Side-chain replacements in a minibinder against a Mut7-C RNAse domain

A phenylalanine stands out from a loop of the target, a Mut7-C RNAse domain-containing protein from Planctomycetota, and an 87-residue minibinder gathers side chains around it.

Target sequence: MISKSLKFIADAMLGRLAKWLRILGYDVVYEPSISDDALIARALRDDRIILSMDKKLIERISAKNSLYIKDSNYKEQLKQVITYYNIDYKTNIFTRCLVCNRSLDTIHKEKIQDKVFPYVYSIQDKFHICQQCNRIYWAGTHRINIVEKLNEILKDINLECI

Starting binder: MLSKEELVKILTEKLIEQMKKSTQDDGEPFPVNKEPFKGVEERAMEKMREMGYSEKEVSEINMEAQKRFVEYRLERFEESESNSKSN

Modelled complex:
């Protein structure tokens, strides 16, 4: 039961889960000031799965595409989502802007020389850009740390490491 | 006369101060744009030249400060991830 087209919307309590799903490349709306009515309407409009720790929200509407998130710990939340939806965690990792929720585009190093510090430019060859906010992404030591954390989570649920 | 190491530390601190004044203190480890930092870097390079440092030395000091600034941003991101669920 895996779908590469899964889209989510997370309630205000799930900001860290939303970020981690974006790290895996998934489209997750997270707007902490959104009202419950607007959240539900947007989920229906865009065919999004509602992720929420609020049982009353999950039960309030015919949220057929919803998941009640049980644990407050983000690692357990991520385990729950990965196992329930059989998430593809390899194919699209690091392909989405963590702030804007847009897909990143590859950009040639020469086109961003004036936009990054010379130090960064000197040590990296591959860059991606968010066309909405112009954030520039590259493979730094942070990605290594992210992959290490994901592999711990994957081992705990007997899934193949990245 | 300030040493190269002291200059690196000062410039790194000025870059961090400028980040906090700008919209780039958003917890994201990747810089959005270096433009807000050009004034800080230009003033520091002028001062180093006045002190008698060569262009090579000025470049090396600036590059090391940039490195430490990037590392600082990554550390802030990791700390934010560790603390985001603390009540």
């Amino acid at each position: 039961m895996i779908s590469k087209s899964l889209k989510f919307i997370a309630d205000a309590m799930l900001g860290r889960l939303a970020k981690w799903l974006r790290i895996l490349g998934y489209d997750v709306v997270y707007e902490p000031s959104i009202s419950d009515d607007a959240l539900i309407a947007r989920a229906l409009r865009d065919d999004r799965i509602i992720l929420s720790m609020d049982k009353k929200l999950i039960e309030r509407i015919s949220a057929k595409n919803s998941l009640y998130i049980k644990d407050s710990n983000y690692k357990e939340q991520l385990k729950q989502v990965i196992t329930y939806y059989n998430i593809d965690y390899k194919t699209n990792i690091f392909t989405r802007c963590l702030v804007c929720n847009r897909s990143l585009d590859t950009i040639h190093k020469e086109k961003i020389q004036d936009k990054v510090f010379p130090y960064v430019y000197s040590i990296q060859d591959k860059f991606h850009i968010c066309q909405q906010c112009n954030r520039i992404y590259w493979a730094g030591t942070h990605r290594i740390n992210i992959v290490e954390k994901l592999n711990e989570i994957l081992k705990d649920i007997n899934l193949e490491c990245i | 006369m300030l040493s190269k190491e002291e200059l690196v530390k000062i410039l790194t601190e000025k870059l961090i101060e400028q980040m906090k004044k700008s919209t780039q203190d958003d917890g994201e480890p990747f810089p959005v744009n270096k433009e807000p930092f050009k004034g800080v870097e230009e003033r520091a390079m002028e001062k180093m030249r006045e002190m008698g440092y060569s262009e090579k030395e000025v470049s090396e000091i600036n590059m090391e400060a940039q490195k430490r600034f990037v590392e600082y941003r990554l550390e802030r991101f990791e700390e934010s991830e560790s603390n985001s669920k603390s009540n």

This residue, target Phe117, meets binder helices 2 and 3. The loop before helix 2 lies along target Arg135 to Trp138, and the end of helix 3 reaches target Arg16, Lys19 and Trp20.

All structures and outcomes here are computed predictions, not measurements. Each candidate is made from and compared with the parent, the best design so far. Residues belong to the binder unless assigned to the target.

1. Glu81 to Val replaces a helix 3 residue that forms salt bridges with target Arg16 and Lys19 and a hydrogen bond with target Trp20. The predicted effect on binding is a large improvement, and this candidate becomes the parent. Val81 rests against target Lys19 and Trp20, its backbone bonding to the latter. Nonpolar contact may be worth more than exposed charge pairs in this pose.

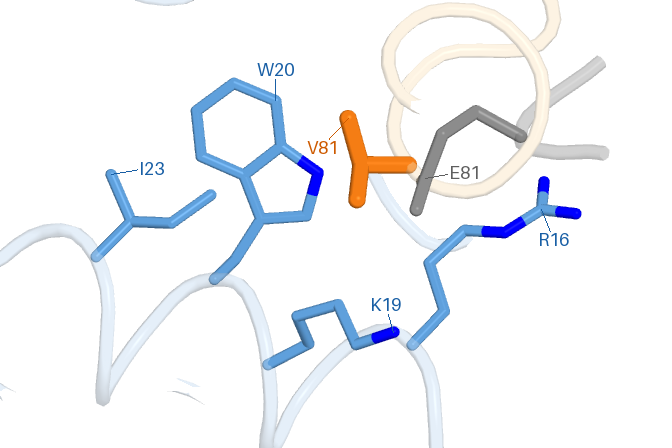
Glu81 to Val beside target Arg16, Lys19, Trp20 and Ile23, with the old side chain gray, the new one orange and target residues blue. Dashes in these pictures mark polar contacts in a single prediction; only those that persist from model to model count as bonds in the text.

2. Lys9 to Glu alters a helix 1 residue without lasting target contact, and Pro31 to Gly removes a ring lying against target Trp138. With both introduced, predicted affinity falls, and the parent stays. Gly31 only grazes target Arg135 and Ile136. Lost packing and a looser loop are plausible causes, although the charge reversal may contribute.

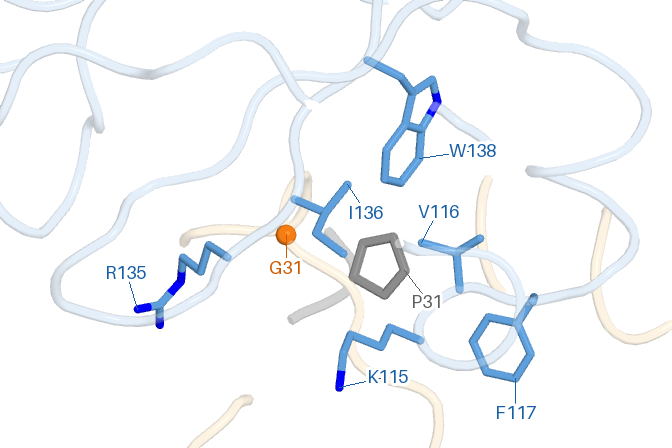
Pro31 to Gly near target Arg135, Ile136 and Trp138.

3. Glu28 to Asn accompanies Pro31 to Gly. Glu28 pairs with target Lys19 and touches target Val99, while Pro31 meets target Trp138. If these go ahead, the parent is expected to be much the better binder, so it is kept. Asn28 hydrogen-bonds to target Tyr137, but losing the salt bridge may compound the cost of a flexible glycine.

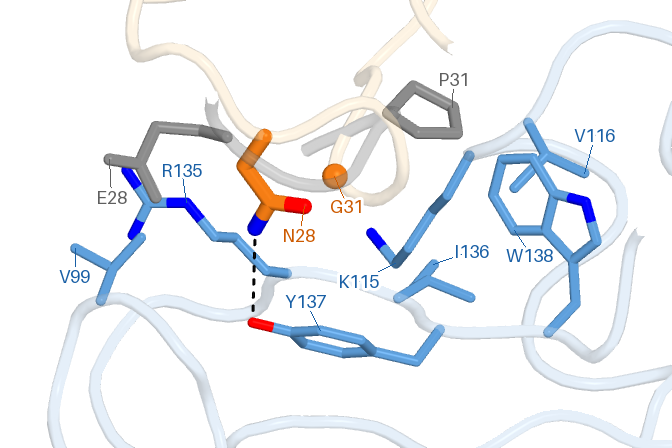
Glu28 to Asn and Pro31 to Gly near target Val99, Tyr137 and Trp138.

4. Val32 to Phe and Asn33 to Glu alter loop residues that brush target Lys115, with Val32 also skimming target Cys133 to Arg135. The modelled binder holds the target about as firmly, and neither replacement is kept. Phe32 reaches target Trp138 and Glu33 stays peripheral, so the added aromatic contact brings no evident net gain.

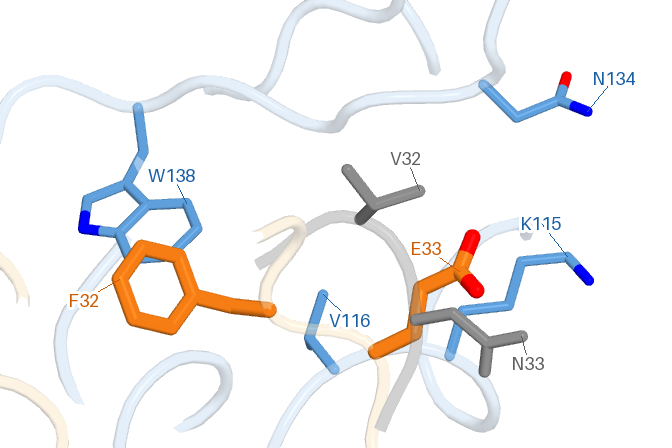
Val32 to Phe and Asn33 to Glu near target Lys115 and Trp138, with the parent overlaid on the new pose.

5. Glu28 to Asn, Lys34 to Tyr and Val81 to Glu come together. Glu28 contacts target Lys19 and Val99, Lys34 in helix 2 lines target Asp114 to Phe117, and Val81 meets target Lys19 and Trp20. Judged against the parent, the set confers greatly diminished predicted binding and is dropped. Tyr34 still lines the same loop, so the lost salt bridge at 28 and valine packing at 81 seem likelier causes.

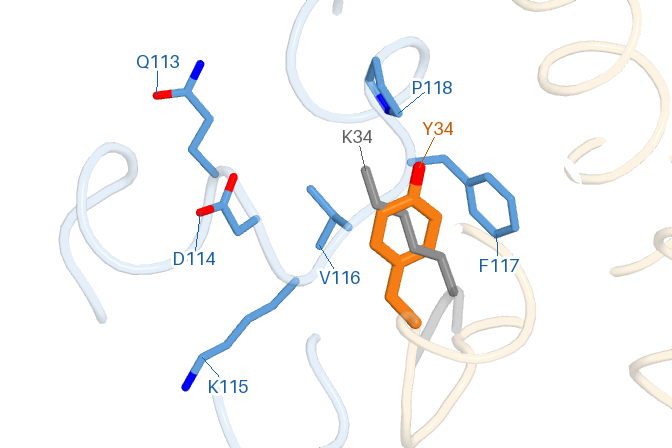
Lys34 to Tyr along target Gln113 to Pro118.

6. Lys34 to Tyr is paired with Gln66 to Asn. Lys34 lines target Asp114 to Phe117, while Gln66 in helix 3 touches target Phe117 and Pro118 and bonds to the backbone of target Tyr119. The computed effect on binding is an improvement, and both are carried forward. Tyr34 retains the lysine's partners, Asn66 keeps the hydrogen bond while packing against target Tyr119, and Leu15 now reaches target Phe117. The fit around that ring is probably closer, though neither replacement can be credited alone.

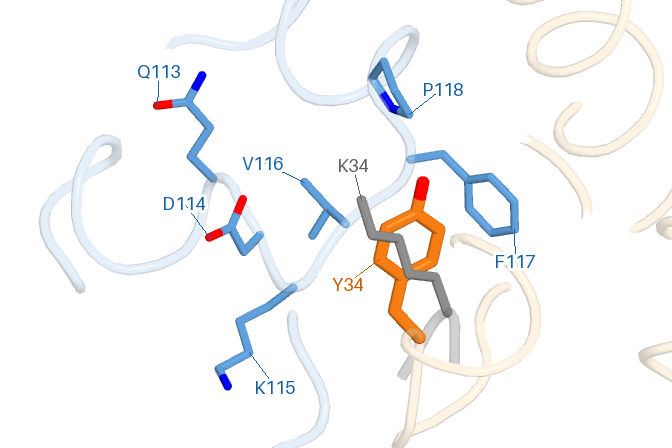
Lys34 to Tyr beside target Asp114, Lys115, Val116 and Phe117.

7. Asn66 to His, Val70 to Asp and Val81 to Glu all fall in helix 3. The old residues contact, respectively, the target's Phe117 and Tyr119, its Val120, and its Lys19 and Trp20. With these introduced, predicted affinity falls steeply, and the parent stands. The binder shifts, His66 lacks the backbone hydrogen bond, and Asp70 and Glu81 meet target Thr141 and Arg16 instead. Placing charges at nonpolar contacts may add to the loss.

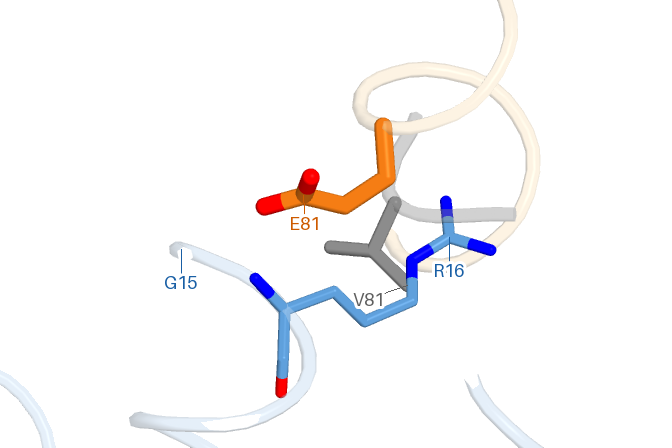
Val81 to Glu near target Gly15 and Arg16, with the parent overlaid on the new pose.

8. Asp26 to Met, Glu28 to Asp and Glu41 to Ile change residues that pair with target Arg135, pair with target Lys19 and lean on target Phe117, respectively. If they go ahead, the parent is predicted to remain the better binder, so none is kept. Met26 finds no stable partner, Asp28 takes over target Arg135, and Ile41 still meets target Phe117. The cost may lie in the missing link to target Lys19, or in Asn66 losing its hold on target Tyr119.

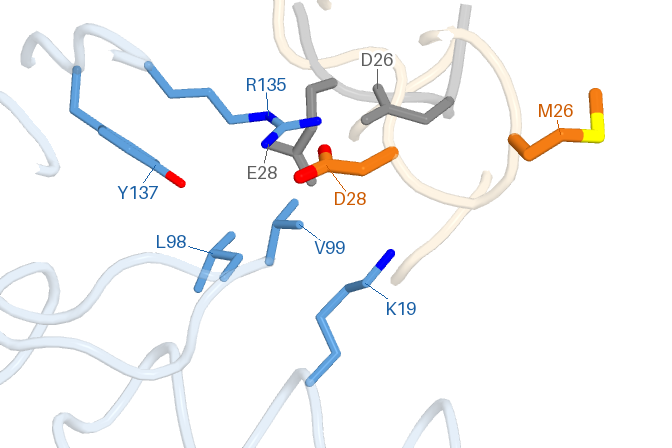
Glu28 to Asp and Asp26 to Met near target Lys19, Val99 and Arg135.

9. Glu28 to Asn and Val81 to Glu replace neighbours of target Lys19 that also contact target Val99 and Trp20, respectively. The modelled binder holds the target far less firmly, and the parent is retained. Glu81 makes salt bridges and hydrogen bonds, but Asn28 makes little contact, and Phe77 and Glu78 leave target His142. The polar gains apparently cannot repay these losses.

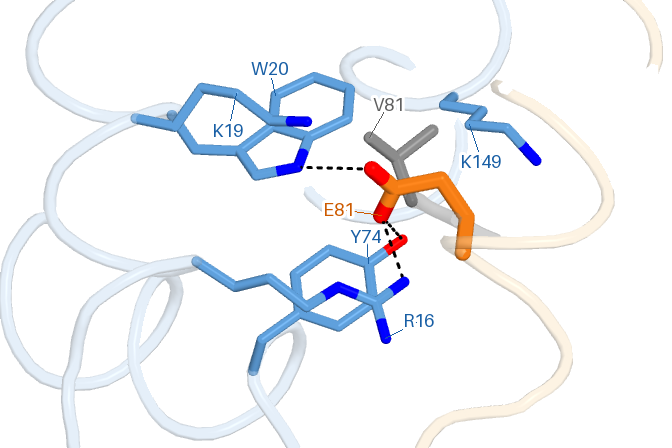
Val81 to Glu among target Arg16, Lys19, Trp20 and Tyr74, with the parent overlaid on the new pose.

10. Glu28 to Asn and Val81 to Glu, again beside target Lys19, are joined by Pro31 to Ala, where the proline only skims target Phe117. Judged against the parent, the set confers improved predicted binding, and all three are carried forward. The pose shifts: Ala31 sits against target Arg135 and Tyr137, Asn28 bonds to that tyrosine, and Phe30 pairs backbone to backbone with target Trp138. Glu81 engages target Arg16, Lys19, Trp20 and Tyr74. Only Ala31 separates this candidate from candidate 9, so it accounts for the reversal. Alanine probably frees the loop from proline's constraint while keeping a methyl group that glycine lacks.

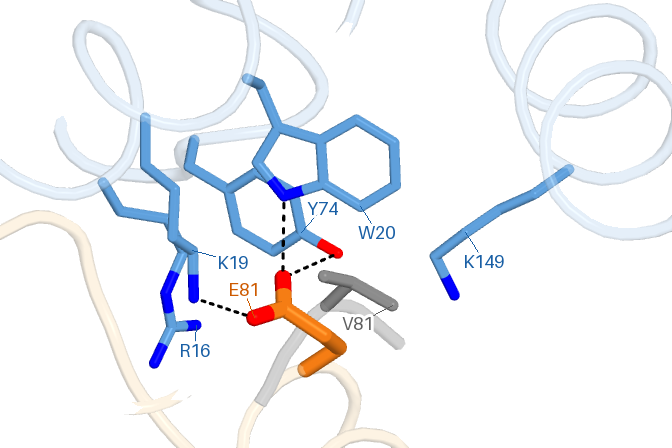
Val81 to Glu beside target Arg16, Lys19, Trp20 and Tyr74, with the parent overlaid on the new pose.

11. Gln24 to Asp alters a loop residue that grazes target Arg135, and Tyr34 to Leu removes the ring lining target Asp114 to Phe117. With both introduced, computed affinity falls, and neither is kept. Asp24 gains a salt bridge to target Arg135, but Leu34 misses target Asp114, Leu15 leaves target Phe117, and Asn28 loses its hydrogen bond. Either reduced coverage by leucine or a disturbed loop could be responsible.

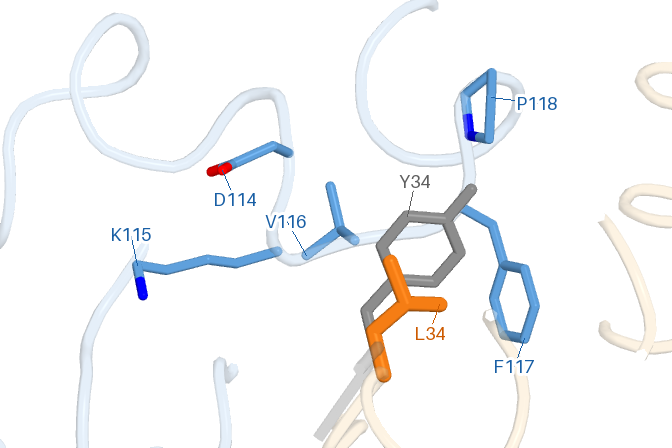
Tyr34 to Leu along target Asp114 to Pro118.

12. Ala31 to Arg, Glu41 to Tyr and Lys85 to Gln are combined. Ala31 touches target Arg135 and Tyr137, Glu41 touches target Phe117, and Lys85 has no regular partner. Predicted affinity drops sharply, and the parent stays. No reliable pose emerges, so contacts cannot explain the result, though an arginine might crowd and repel target Arg135.

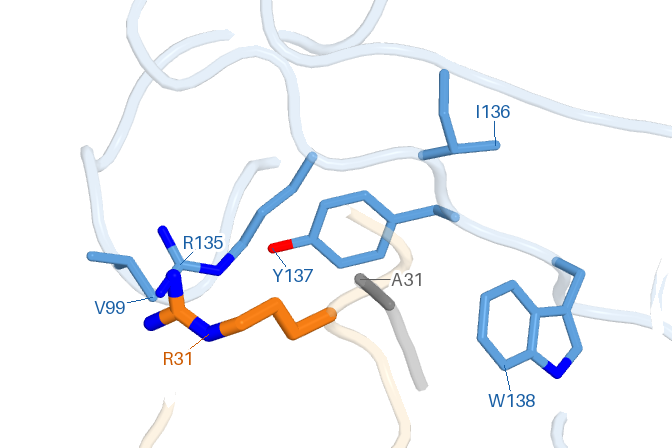
Ala31 to Arg near target Arg135 and Tyr137, with the candidate overlaid on the parent's pose.

13. Lys38 to Arg changes a helix 2 residue in marginal contact with target Asp114. If it goes ahead, the parent is expected to be roughly matched as a binder, so lysine stays. Arg38 bonds to the backbone of target Asp114, perhaps too near the solvent to add much.

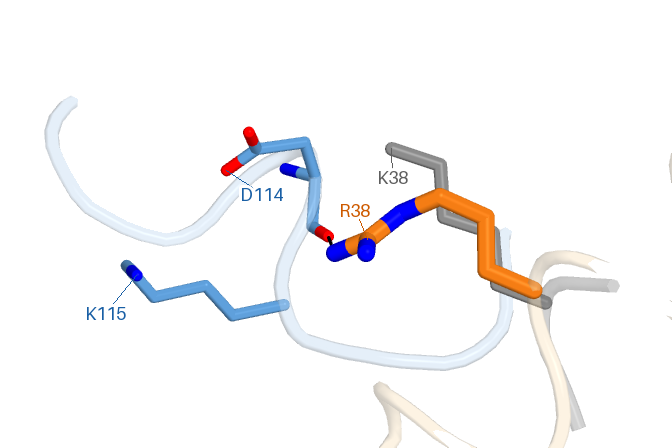
Lys38 to Arg beside target Asp114 and Lys115.

14. Asn28 to Gly, Phe37 to Asp and Glu81 to Asp span the interface. Asn28 contacts target Leu98 and Tyr137, Phe37 rests on target Phe117, and Glu81 bonds to target Arg16, Lys19, Trp20 and Tyr74. The binder is predicted to hold the target far less firmly, and the set is dropped. Its placement is too uncertain to assign contacts, but a carboxylate against target Phe117 is one plausible liability.

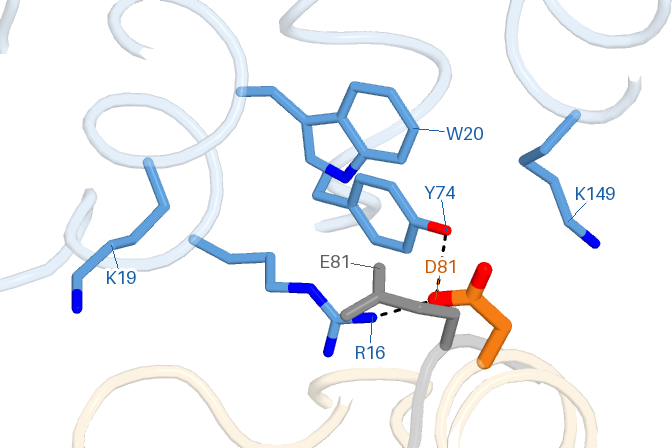
Glu81 to Asp near target Arg16, Lys19, Trp20 and Tyr74.

15. Ser86 to Trp enlarges a tail residue with no persistent target contact. Judged against the parent, it confers essentially no change in predicted binding and is not kept. Trp86 bonds to target Arg16 through its backbone, which suggests that the ring itself offers little.

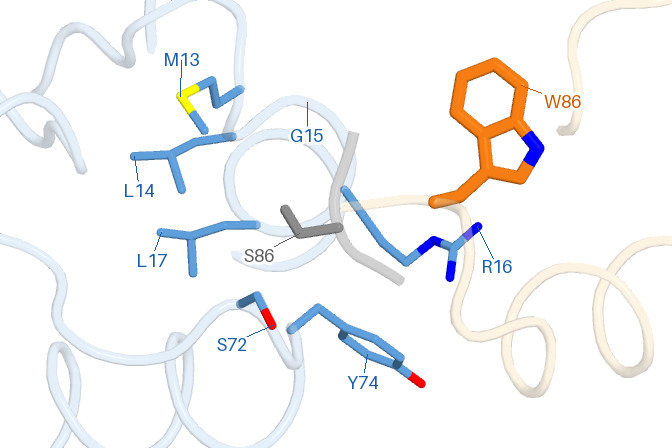
Ser86 to Trp near target Arg16, Ser72 and Tyr74.

16. Lys67 to Glu and Glu81 to Arg reverse two charges in helix 3. Lys67 lies against target Tyr119, and Glu81 pairs with target Arg16 and Lys19. The predicted effect on binding is a large reduction, and the parent stands. The pose moves, Glu67 bonds to target Tyr119, and Arg81 scarcely reaches target Arg16. Repulsion at this basic patch is a likely contributor.

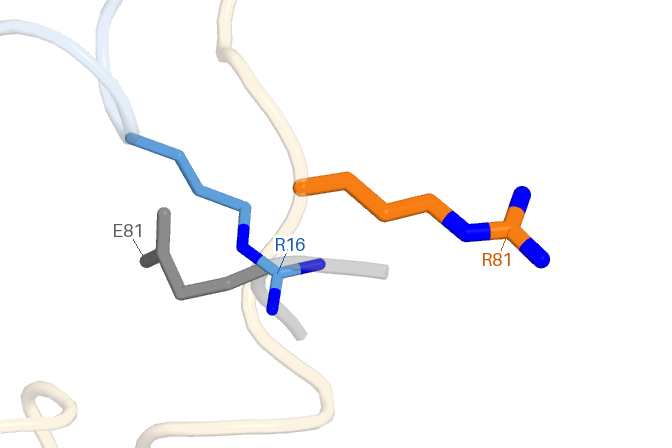
Glu81 to Arg near target Arg16, with the parent overlaid on the new pose.

17. Glu41 to Val, Asn66 to Ile and Ser86 to Val introduce branched nonpolar side chains. Glu41 and Asn66 touch target Phe117, Asn66 also bonds to the backbone of target Tyr119, and Ser86 has no fixed partner. Predicted affinity falls greatly, and none is kept. Ile66 still packs but cannot make that bond, Val41 and Leu15 lose target Phe117, and Val86 merely brushes target Ser72. The lost bond and the less enclosed ring probably both matter.

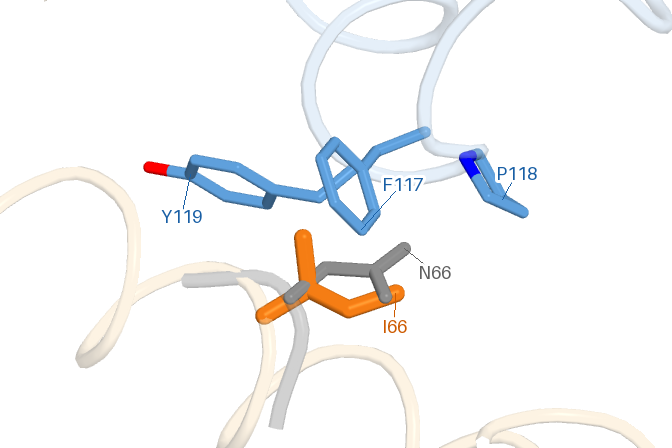
Asn66 to Ile beside target Phe117, Pro118 and Tyr119.

The best design is candidate 10, predicted to bind far better than the start. It carries Asn28, Ala31, Tyr34 and Asn66, with position 81 back at glutamate.

Final binder: MLSKEELVKILTEKLIEQMKKSTQDDGNPFAVNYEPFKGVEERAMEKMREMGYSEKEVSEINMEANKRFVEYRLERFEESESNSKSN

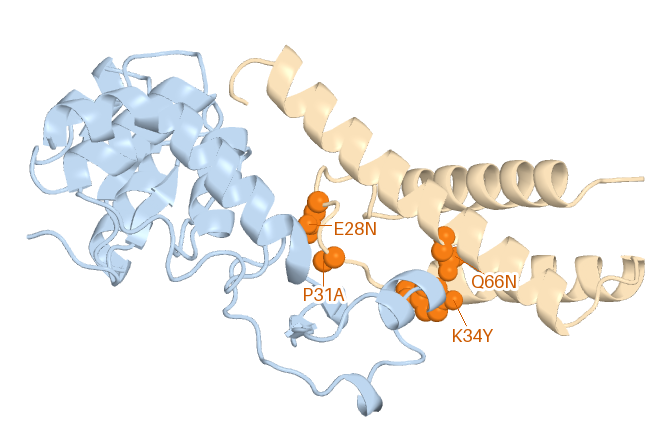
The final complex, with the target pale blue, the binder pale orange and side chains that differ from the start as orange spheres.

The predictions favor a binder that encloses target Phe117, here with Leu15, Val32, Tyr34, Phe37, Glu41, Asn66 and Phe69. They prefer an aromatic residue at 34 together with a short amide at 66 that bonds to the backbone of target Tyr119. In the loop, they favor a small alanine at 31 alongside Asn28, with the backbones of Phe30 and Val32 bonded to target Trp138 and Ile136, and acidic Asp26 paired with target Arg135.

Position 81 depends on context. Valine is favored while Pro31 is present, whereas glutamate suits target Arg16, Lys19, Trp20 and Tyr74 in the Ala31 design, where valine is untested. The predictions disfavor candidates with glycine or arginine at 31, aspartate at 37, 70 or 81, arginine at 81, or histidine or isoleucine at 66, although each appears only alongside other replacements. Extra contacts from positions 38 and 86 bring no predicted advantage.